Interviewer: What surface does the binder cover on this target, a pyridoxamine 5'-phosphate oxidase N-terminal domain-containing protein from Eubacteriales?

Designer: A largely hydrophobic patch of strand and loops, with polar groups at its edges. All structures and binding outcomes here are computed, not measured.

Interviewer: The target sequence is MPRLNSEIQGIFSKQDVFPVATAALDGTPNVVPMSFVKVLDEESLLIVDNFMNKTRKNLEANPVMAVSIWDLQSGKSYQIKGKTTFVDSGKIFDDARAWVVEKMPILQPKAAVILKVEKIYNCSPGPNIGQEV

The starting minibinder, our first incumbent, is SNYPMVIIALVQQELPPAEAVEVIKKLIAYLEANLNSPEVARQLKAAKETLVRLQAKDKELRAQ

This is the structural model for those sequences.
Amino acid sequence: MPRLNSEIQGIFSKQDVFPVATAALDGTPNVVPMSFVKVLDEESLLIVDNFMNKTRKNLEANPVMAVSIWDLQSGKSYQIKGKTTFVDSGKIFDDARAWVVEKMPILQPKAAVILKVEKIYNCSPGPNIGQEV
Amino acid sequence: SNYPMVIIALVQQELPPAEAVEVIKKLIAYLEANLNSPEVARQLKAAKETLVRLQAKDKELRAQ
Repeated sequence: MPRLNSEIQGIFSKQDVFPVATAALDGTPNVVPMSFVKVLDEESLLIVDNFMNKTRKNLEANPVMAVSIWDLQSGKSYQIKGKTTFVDSGKIFDDARAWVVEKMPILQPKAAVILKVEKIYNCSPGPNIGQEV
Repeated sequence: SNYPMVIIALVQQELPPAEAVEVIKKLIAYLEANLNSPEVARQLKAAKETLVRLQAKDKELRAQ
């Protein structure tokens, strides 16, 4: 299984807005901007559910997600795909809630989404563009 | 920070108008309390414009 290497983790720490894509079972895509996205570990991302409604309906029926990252300074870019689960209690959720509220006190997280990474695609310019990592 | 602009965009895409209105009202109050730069002023203007549109949409849906 692919792992989130140090370069990819570095991009997550620098990027403020992440396009997040989901799809209905009939294939209808949905893509929305999200800010509360970070690396959880080498195999997982954390995405906070503050306002998910269409996104949550897609994920409940079809638990797949893609996240786009792009470091504008280096030109490094990746697409990260995987399967999702929701958590709404415990340390992972409590830490996610604390993080969000510290940054934007008006927010009230409903859950955390854990994306288990299954595929990483290199979108960076160069000889490896489009290849799996 | 881009958090306010992302909130404005995301609530419109994810929430029914009535719920989005309530989030935007809280955001406006937060931005007014922290109105300390041209960036925050721009975000506040965008939030207020968004609120007007959402309130009109909510009223239209309630009239159906």

How does it sit?

Designer: Its first helix runs across the target's Val32, Met34 and Phe51, while its second rests against the target loop bearing Pro105 and Ile106.

Interviewer: Is the binder with p.Val6Ile/p.Ala9Glu/p.Glu14Met predicted to be tighter or looser?

Designer: Looser. Glu14 hydrogen-bonds to the target backbone from Asn53 to Thr55, and to the Thr55 side chain. Methionine lies against the target's Val32 and Phe51 but makes none of those bonds, a plausible cost. Ile6 also loosens its hold on target Val17 and Met34, and Glu9 finds no steady partner.

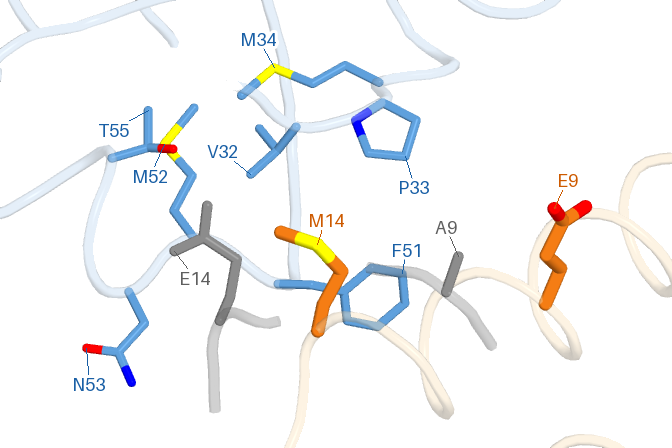
p.Glu14Met/p.Ala9Glu near target Val32, Pro33, Phe51 and Thr55, with old side chains gray, new ones orange and target residues blue. Only one of the repeated predictions is pictured each time, with dashes for its possible hydrogen bonds; the discussion ignores those that don't recur across predictions.

Interviewer: Gain, loss or no change from p.Ala9Leu/p.Leu10Gln/p.Ala46Val?

Designer: A predicted gain, so this becomes the incumbent. Gln10 keeps leucine's contacts with target Val32 and Phe51, Leu9 only grazes target Pro33, as alanine did, and Val46 in the third helix stays off the interface. Elsewhere, the binder's Asn2 gains a hydrogen bond to target Asp16, and its Glu14 reaches target Val32. No single substitution can take the credit.

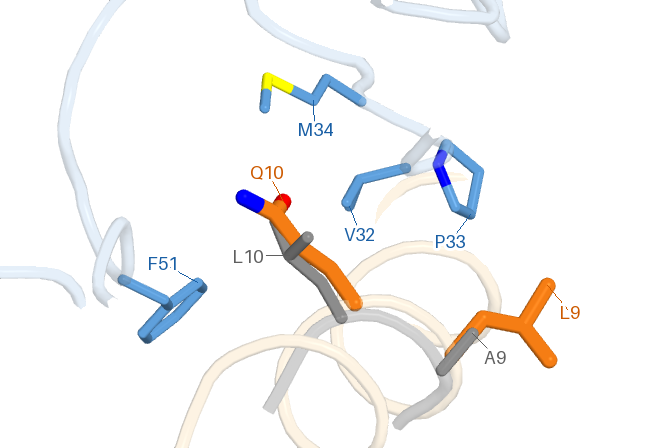
p.Leu10Gln/p.Ala9Leu beside target Val32, Pro33, Met34 and Phe51.

Interviewer: Would p.Asn2His/p.Val11Leu/p.Glu14Asp leave binding unaffected?

Designer: Yes, essentially, in the prediction, so the incumbent stays. Asp14 no longer reaches target Phe51 but still bonds to the Asn53 to Thr55 backbone and the Thr55 hydroxyl, suggesting that a shorter carboxylate can serve. Leu11 inherits valine's contact with Phe51, and His2 rests against target Asp16 without the hydrogen bond.

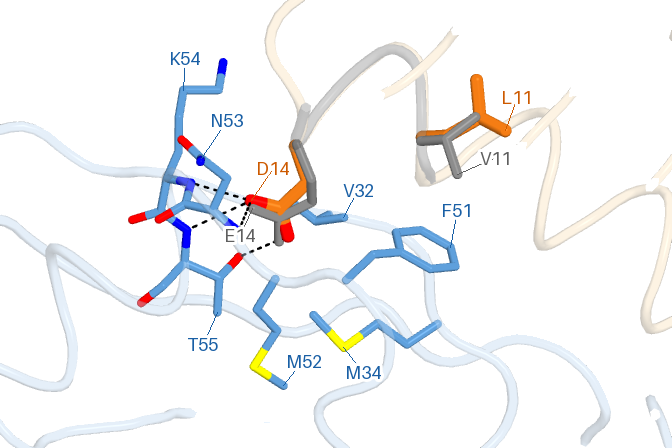
p.Glu14Asp/p.Val11Leu with target Phe51, Asn53, Lys54 and Thr55.

Interviewer: Is p.Tyr3Asp/p.Gln13Leu/p.Leu15Lys predicted to bind more strongly?

Designer: No, it appears to bind more weakly. Tyr3 spreads across the target's Ser35, Phe36, Lys103 and Met104. Aspartate bonds to Ser35 and forms a salt bridge with Lys103, but gives up Phe36. Lys15, just past the first helix, brings its positive charge close to target Lys110. Either change could outweigh Leu13's new contact with target Pro33.

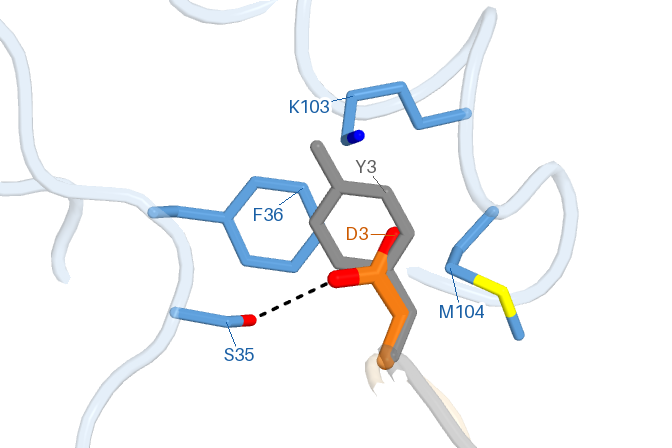
p.Tyr3Asp among target Ser35, Phe36, Lys103 and Met104.

Interviewer: Does p.Glu14Gly/p.Val23Met/p.Tyr30His improve the fit?

Designer: No, predicted binding worsens greatly. Glycine has no side chain to replace Glu14's hydrogen bonds. In the second helix, His30 merely skims target Met104, Pro105 and Ile106, which tyrosine covered. Met23 adds contact with Ile106, apparently too little to compensate.

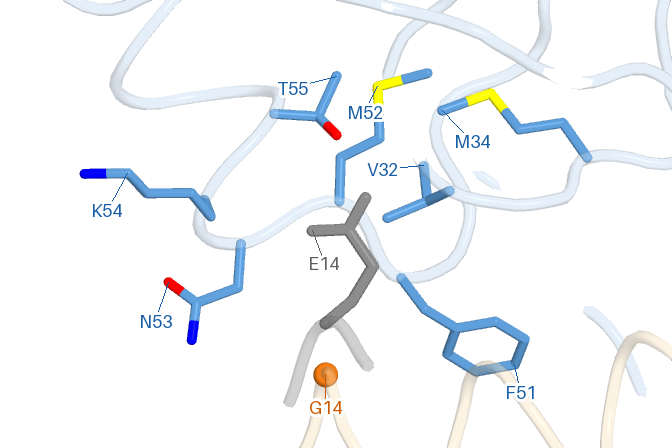
p.Glu14Gly facing target Phe51, Asn53, Lys54 and Thr55.

Interviewer: Against the incumbent, is p.Glu14Arg/p.Leu15Phe/p.Pro16Tyr tighter or looser?

Designer: Much looser, as modelled. Arg14 bonds to the backbone of target Phe51 and abandons the Asn53 to Thr55 site. Arginine donates hydrogen bonds, so it probably cannot serve backbone amides that need an acceptor. In the binder's loop, Phe15 loses leucine's contact with Phe51, and Tyr16 finds no lasting partner.

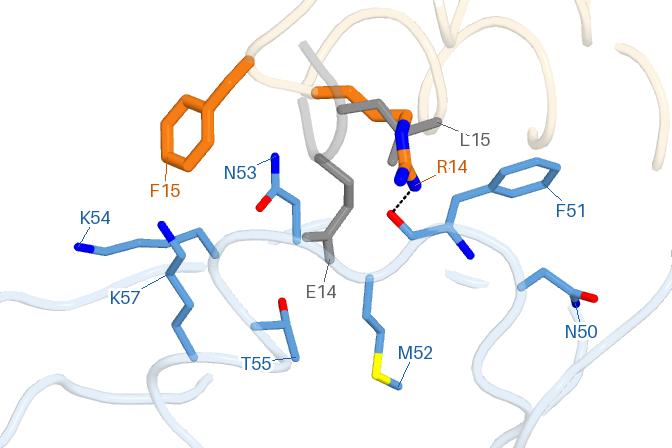
p.Glu14Arg/p.Leu15Phe near target Phe51, Asn53 and Thr55.

Interviewer: Does p.Val6Ala/p.Gln13Arg/p.Glu14Phe bring a gain, a loss or no change?

Designer: A large predicted loss. Phe14 touches target Val32 and keeps a main-chain bond to Asn53, but its ring cannot replace the carboxylate's bonds. Ala6 falls short of target Val17 and Met34, and Arg13 loses even glutamine's glancing contacts.

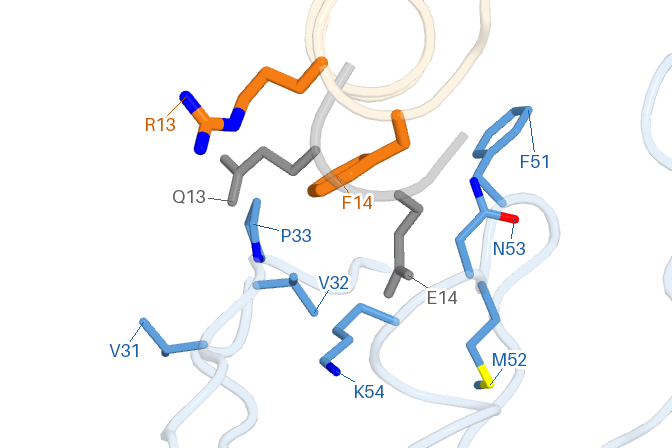
p.Glu14Phe/p.Gln13Arg with target Val32, Pro33, Phe51 and Asn53.

Interviewer: Is it true that p.Tyr3Arg/p.Gln13Leu/p.Glu14Arg would leave binding as it is?

Designer: No, it is expected to drop sharply. Arg3 keeps tyrosine's partners and adds a bond to the backbone of target Ser35, while Leu13 makes no steady contact. Arg14 forms a salt bridge with target Asp49 but vacates the Asn53 to Thr55 site. That looks like a poor exchange.

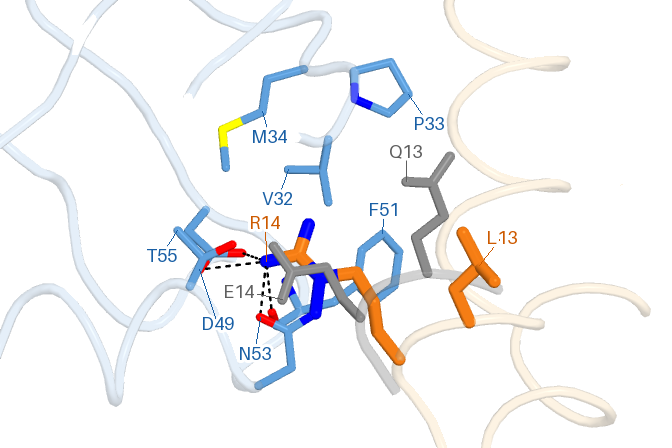
p.Glu14Arg/p.Gln13Leu near target Val32, Asp49, Phe51 and Thr55.

Interviewer: Should p.Pro4Val/p.Val6Lys/p.Val23Leu bind more strongly?

Designer: No, the prediction is weaker binding. Val4 and Leu23 preserve the contacts with target Met104 and Phe51, respectively. Lys6 gains a salt bridge to target Asp16 but leaves Met34, and the binder's Asn2 loses its own bond to Asp16. The new charge pair may not repay those losses.

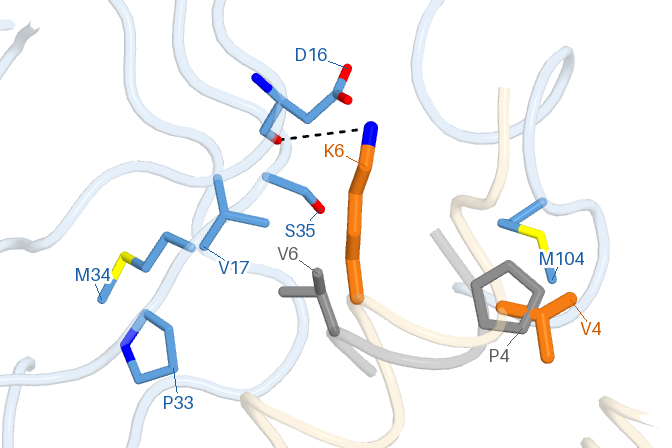
p.Val6Lys/p.Pro4Val with target Asp16, Val17, Met34 and Met104.

Interviewer: Does p.Asn2Phe/p.Val6Gln/p.Glu14Tyr improve complementarity?

Designer: No, computed binding is far worse. Tyr14 lies against target Val32 and Asn53, but its hydroxyl recovers none of glutamate's bonds. Phe2 trades the bond to target Asp16 for contact with Val17. Gln6 bonds to the backbone of target Pro33 while leaving Val17 and Met34.

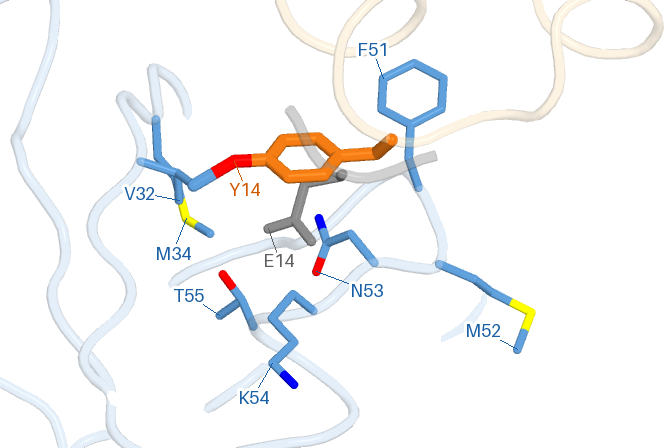
p.Glu14Tyr beside target Val32, Phe51, Asn53 and Thr55.

Interviewer: Is p.Gln10Glu/p.Pro16Ser/p.Lys59Ala a tighter or a looser binder?

Designer: Tighter, by prediction, and it becomes the incumbent. Glu10 keeps target Val32 and Phe51 and adds Met34, while the binder's Gln13 settles against Val32. Ser16 in the loop and Ala59 in the third helix have no steady target contact. Closer packing may help, but Glu10 shows no salt bridge, and the contacts do not reveal which substitution matters.

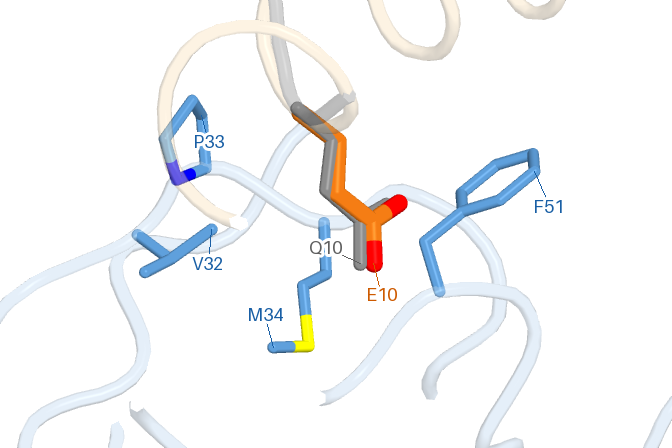
p.Gln10Glu against target Val32, Pro33, Met34 and Phe51.

Interviewer: Gain, loss or no change with p.Pro4Val/p.Val11Thr/p.Leu27Gly?

Designer: A predicted loss. Val4 still meets target Met104, and Thr11 still meets Phe51, though with a more polar side chain. Gly27 gives up most of leucine's contact with target Ile106, and the binder's Tyr30 slips off Pro105. Glycine also tends to destabilize helices, so the second helix may be less well seated.

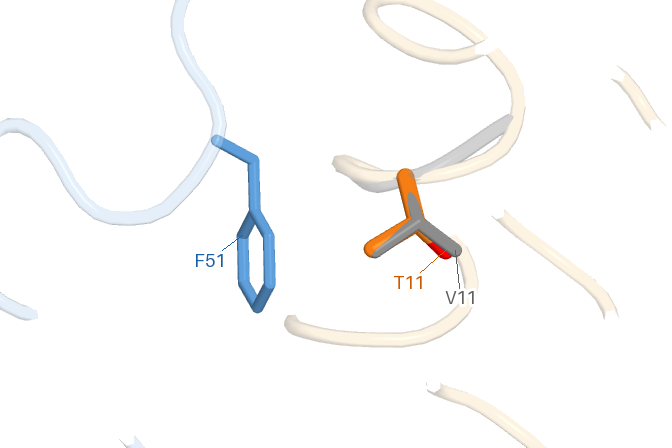
p.Val11Thr next to target Phe51.

Interviewer: Would binding be unaffected by p.Glu14Arg/p.Leu15Met/p.Lys26Ile?

Designer: No, modelled binding falls steeply. Met15 keeps target Phe51, and Ile26 sits more firmly on Ile106 than lysine did. Arg14 again pairs with target Asp49 at the expense of glutamate's side-chain bonds, and the binder's Glu10 loses Val32 and Met34. The arginine is the likeliest cause.

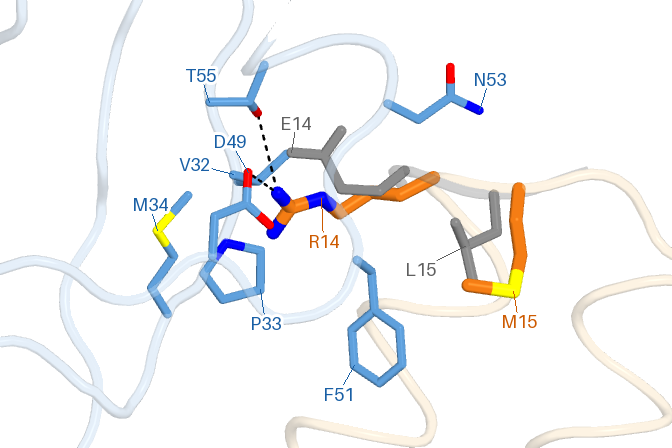
p.Glu14Arg/p.Leu15Met near target Val32, Asp49, Phe51 and Thr55.

Interviewer: Is p.Tyr3Met/p.Val6Asn/p.Leu9His expected to bind more strongly?

Designer: No, it appears weaker. Met3 keeps tyrosine's partners except target Lys103. Asn6 bonds to target Ser35 but loses Met34, and His9 only brushes Pro33, on which leucine now rests. The binder's Asn2 and Pro4 also let go of target Asp16 and Met104, so the cost may be spread along the first helix.

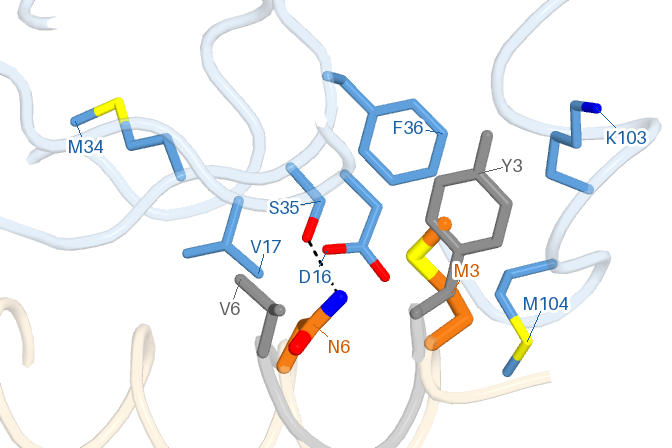
p.Tyr3Met/p.Val6Asn with target Val17, Met34, Ser35, Phe36 and Lys103.

Interviewer: Does p.Tyr3Asp/p.Pro4Val/p.Val6Met make a better fit?

Designer: No, predicted binding is much worse. Asp3 pairs with target Lys103 but leaves Ser35 and Phe36, while Val4 keeps Met104. Met6 retains valine's partners and adds target Pro33, yet the binder's Glu10 loses Val32 and Met34. Losing the aromatic ring probably hurts, and the longer methionine may disturb the helix's seating.

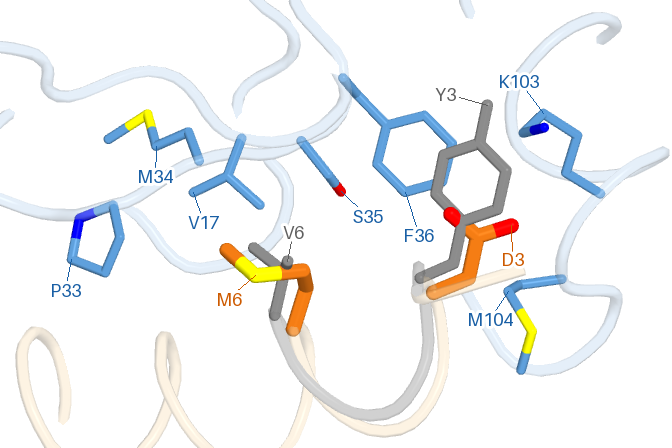
p.Val6Met/p.Tyr3Asp among target Val17, Met34, Phe36 and Lys103.

Interviewer: Does p.Gln13Tyr/p.Glu14Lys/p.Val23Asn come out tighter or looser?

Designer: Far looser in the prediction, though the complex is too uncertain to read new contacts from. It replaces Gln13, which touched target Val32, reverses the charge at binder position 14, and puts a polar amide where Val23 met target Phe51. The charge reversal is a reasonable suspect, given the arginine designs.

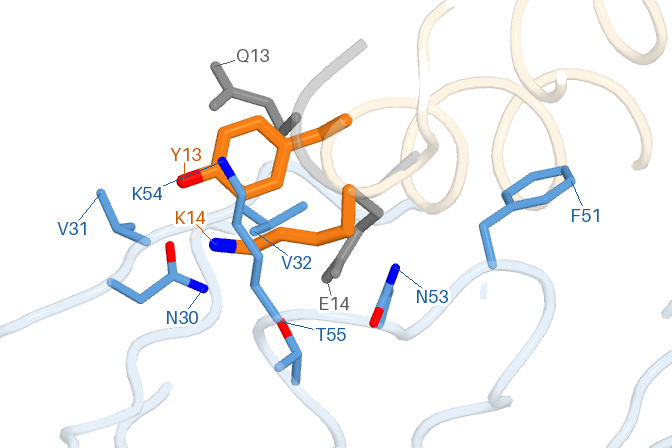
p.Glu14Lys/p.Gln13Tyr, laid onto the earlier design's pose, with target Val32, Phe51, Lys54 and Thr55.

Interviewer: Which design is best overall?

Designer: The incumbent, which differs from the start by p.Ala9Leu/p.Leu10Glu/p.Pro16Ser/p.Ala46Val/p.Lys59Ala. It is predicted to bind far better than the starting design, with a confidently modelled interface. Its sequence is SNYPMVIILEVQQELSPAEAVEVIKKLIAYLEANLNSPEVARQLKVAKETLVRLQAKDAELRAQ

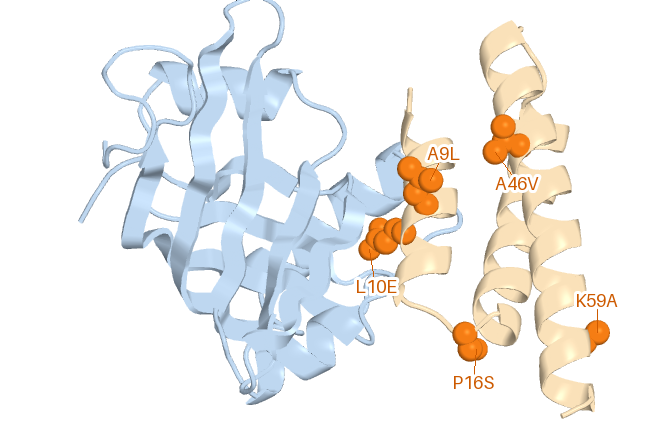
The final complex, with the target pale blue, the binder pale orange and side chains that differ from the start as orange spheres.

Interviewer: What does this target want from a binder?

Designer: Most clearly, the predictions favor a carboxylate at binder position 14, facing the target backbone from Asn53 to Thr55. Glutamate serves, and aspartate appears tolerated. Every design with another residue there fares worse.

Around it they favor nonpolar packing: aromatic Tyr3 on target Phe36 and Met104, compact Val6 on Val17 and Met34, and Ile7, Val11, Leu15 and Val23 around Phe51. From the second helix, Leu27 and Tyr30 cover target Ile106. Position 10 accepts a polar chain that still packs, and both improving designs change it, ending with glutamate.

They disfavor basic or aromatic residues at position 14, shrinking the side chains over Ile106, and trading established contacts for a salt bridge. Since the substitutions always come in groups, each of these preferences remains an inference.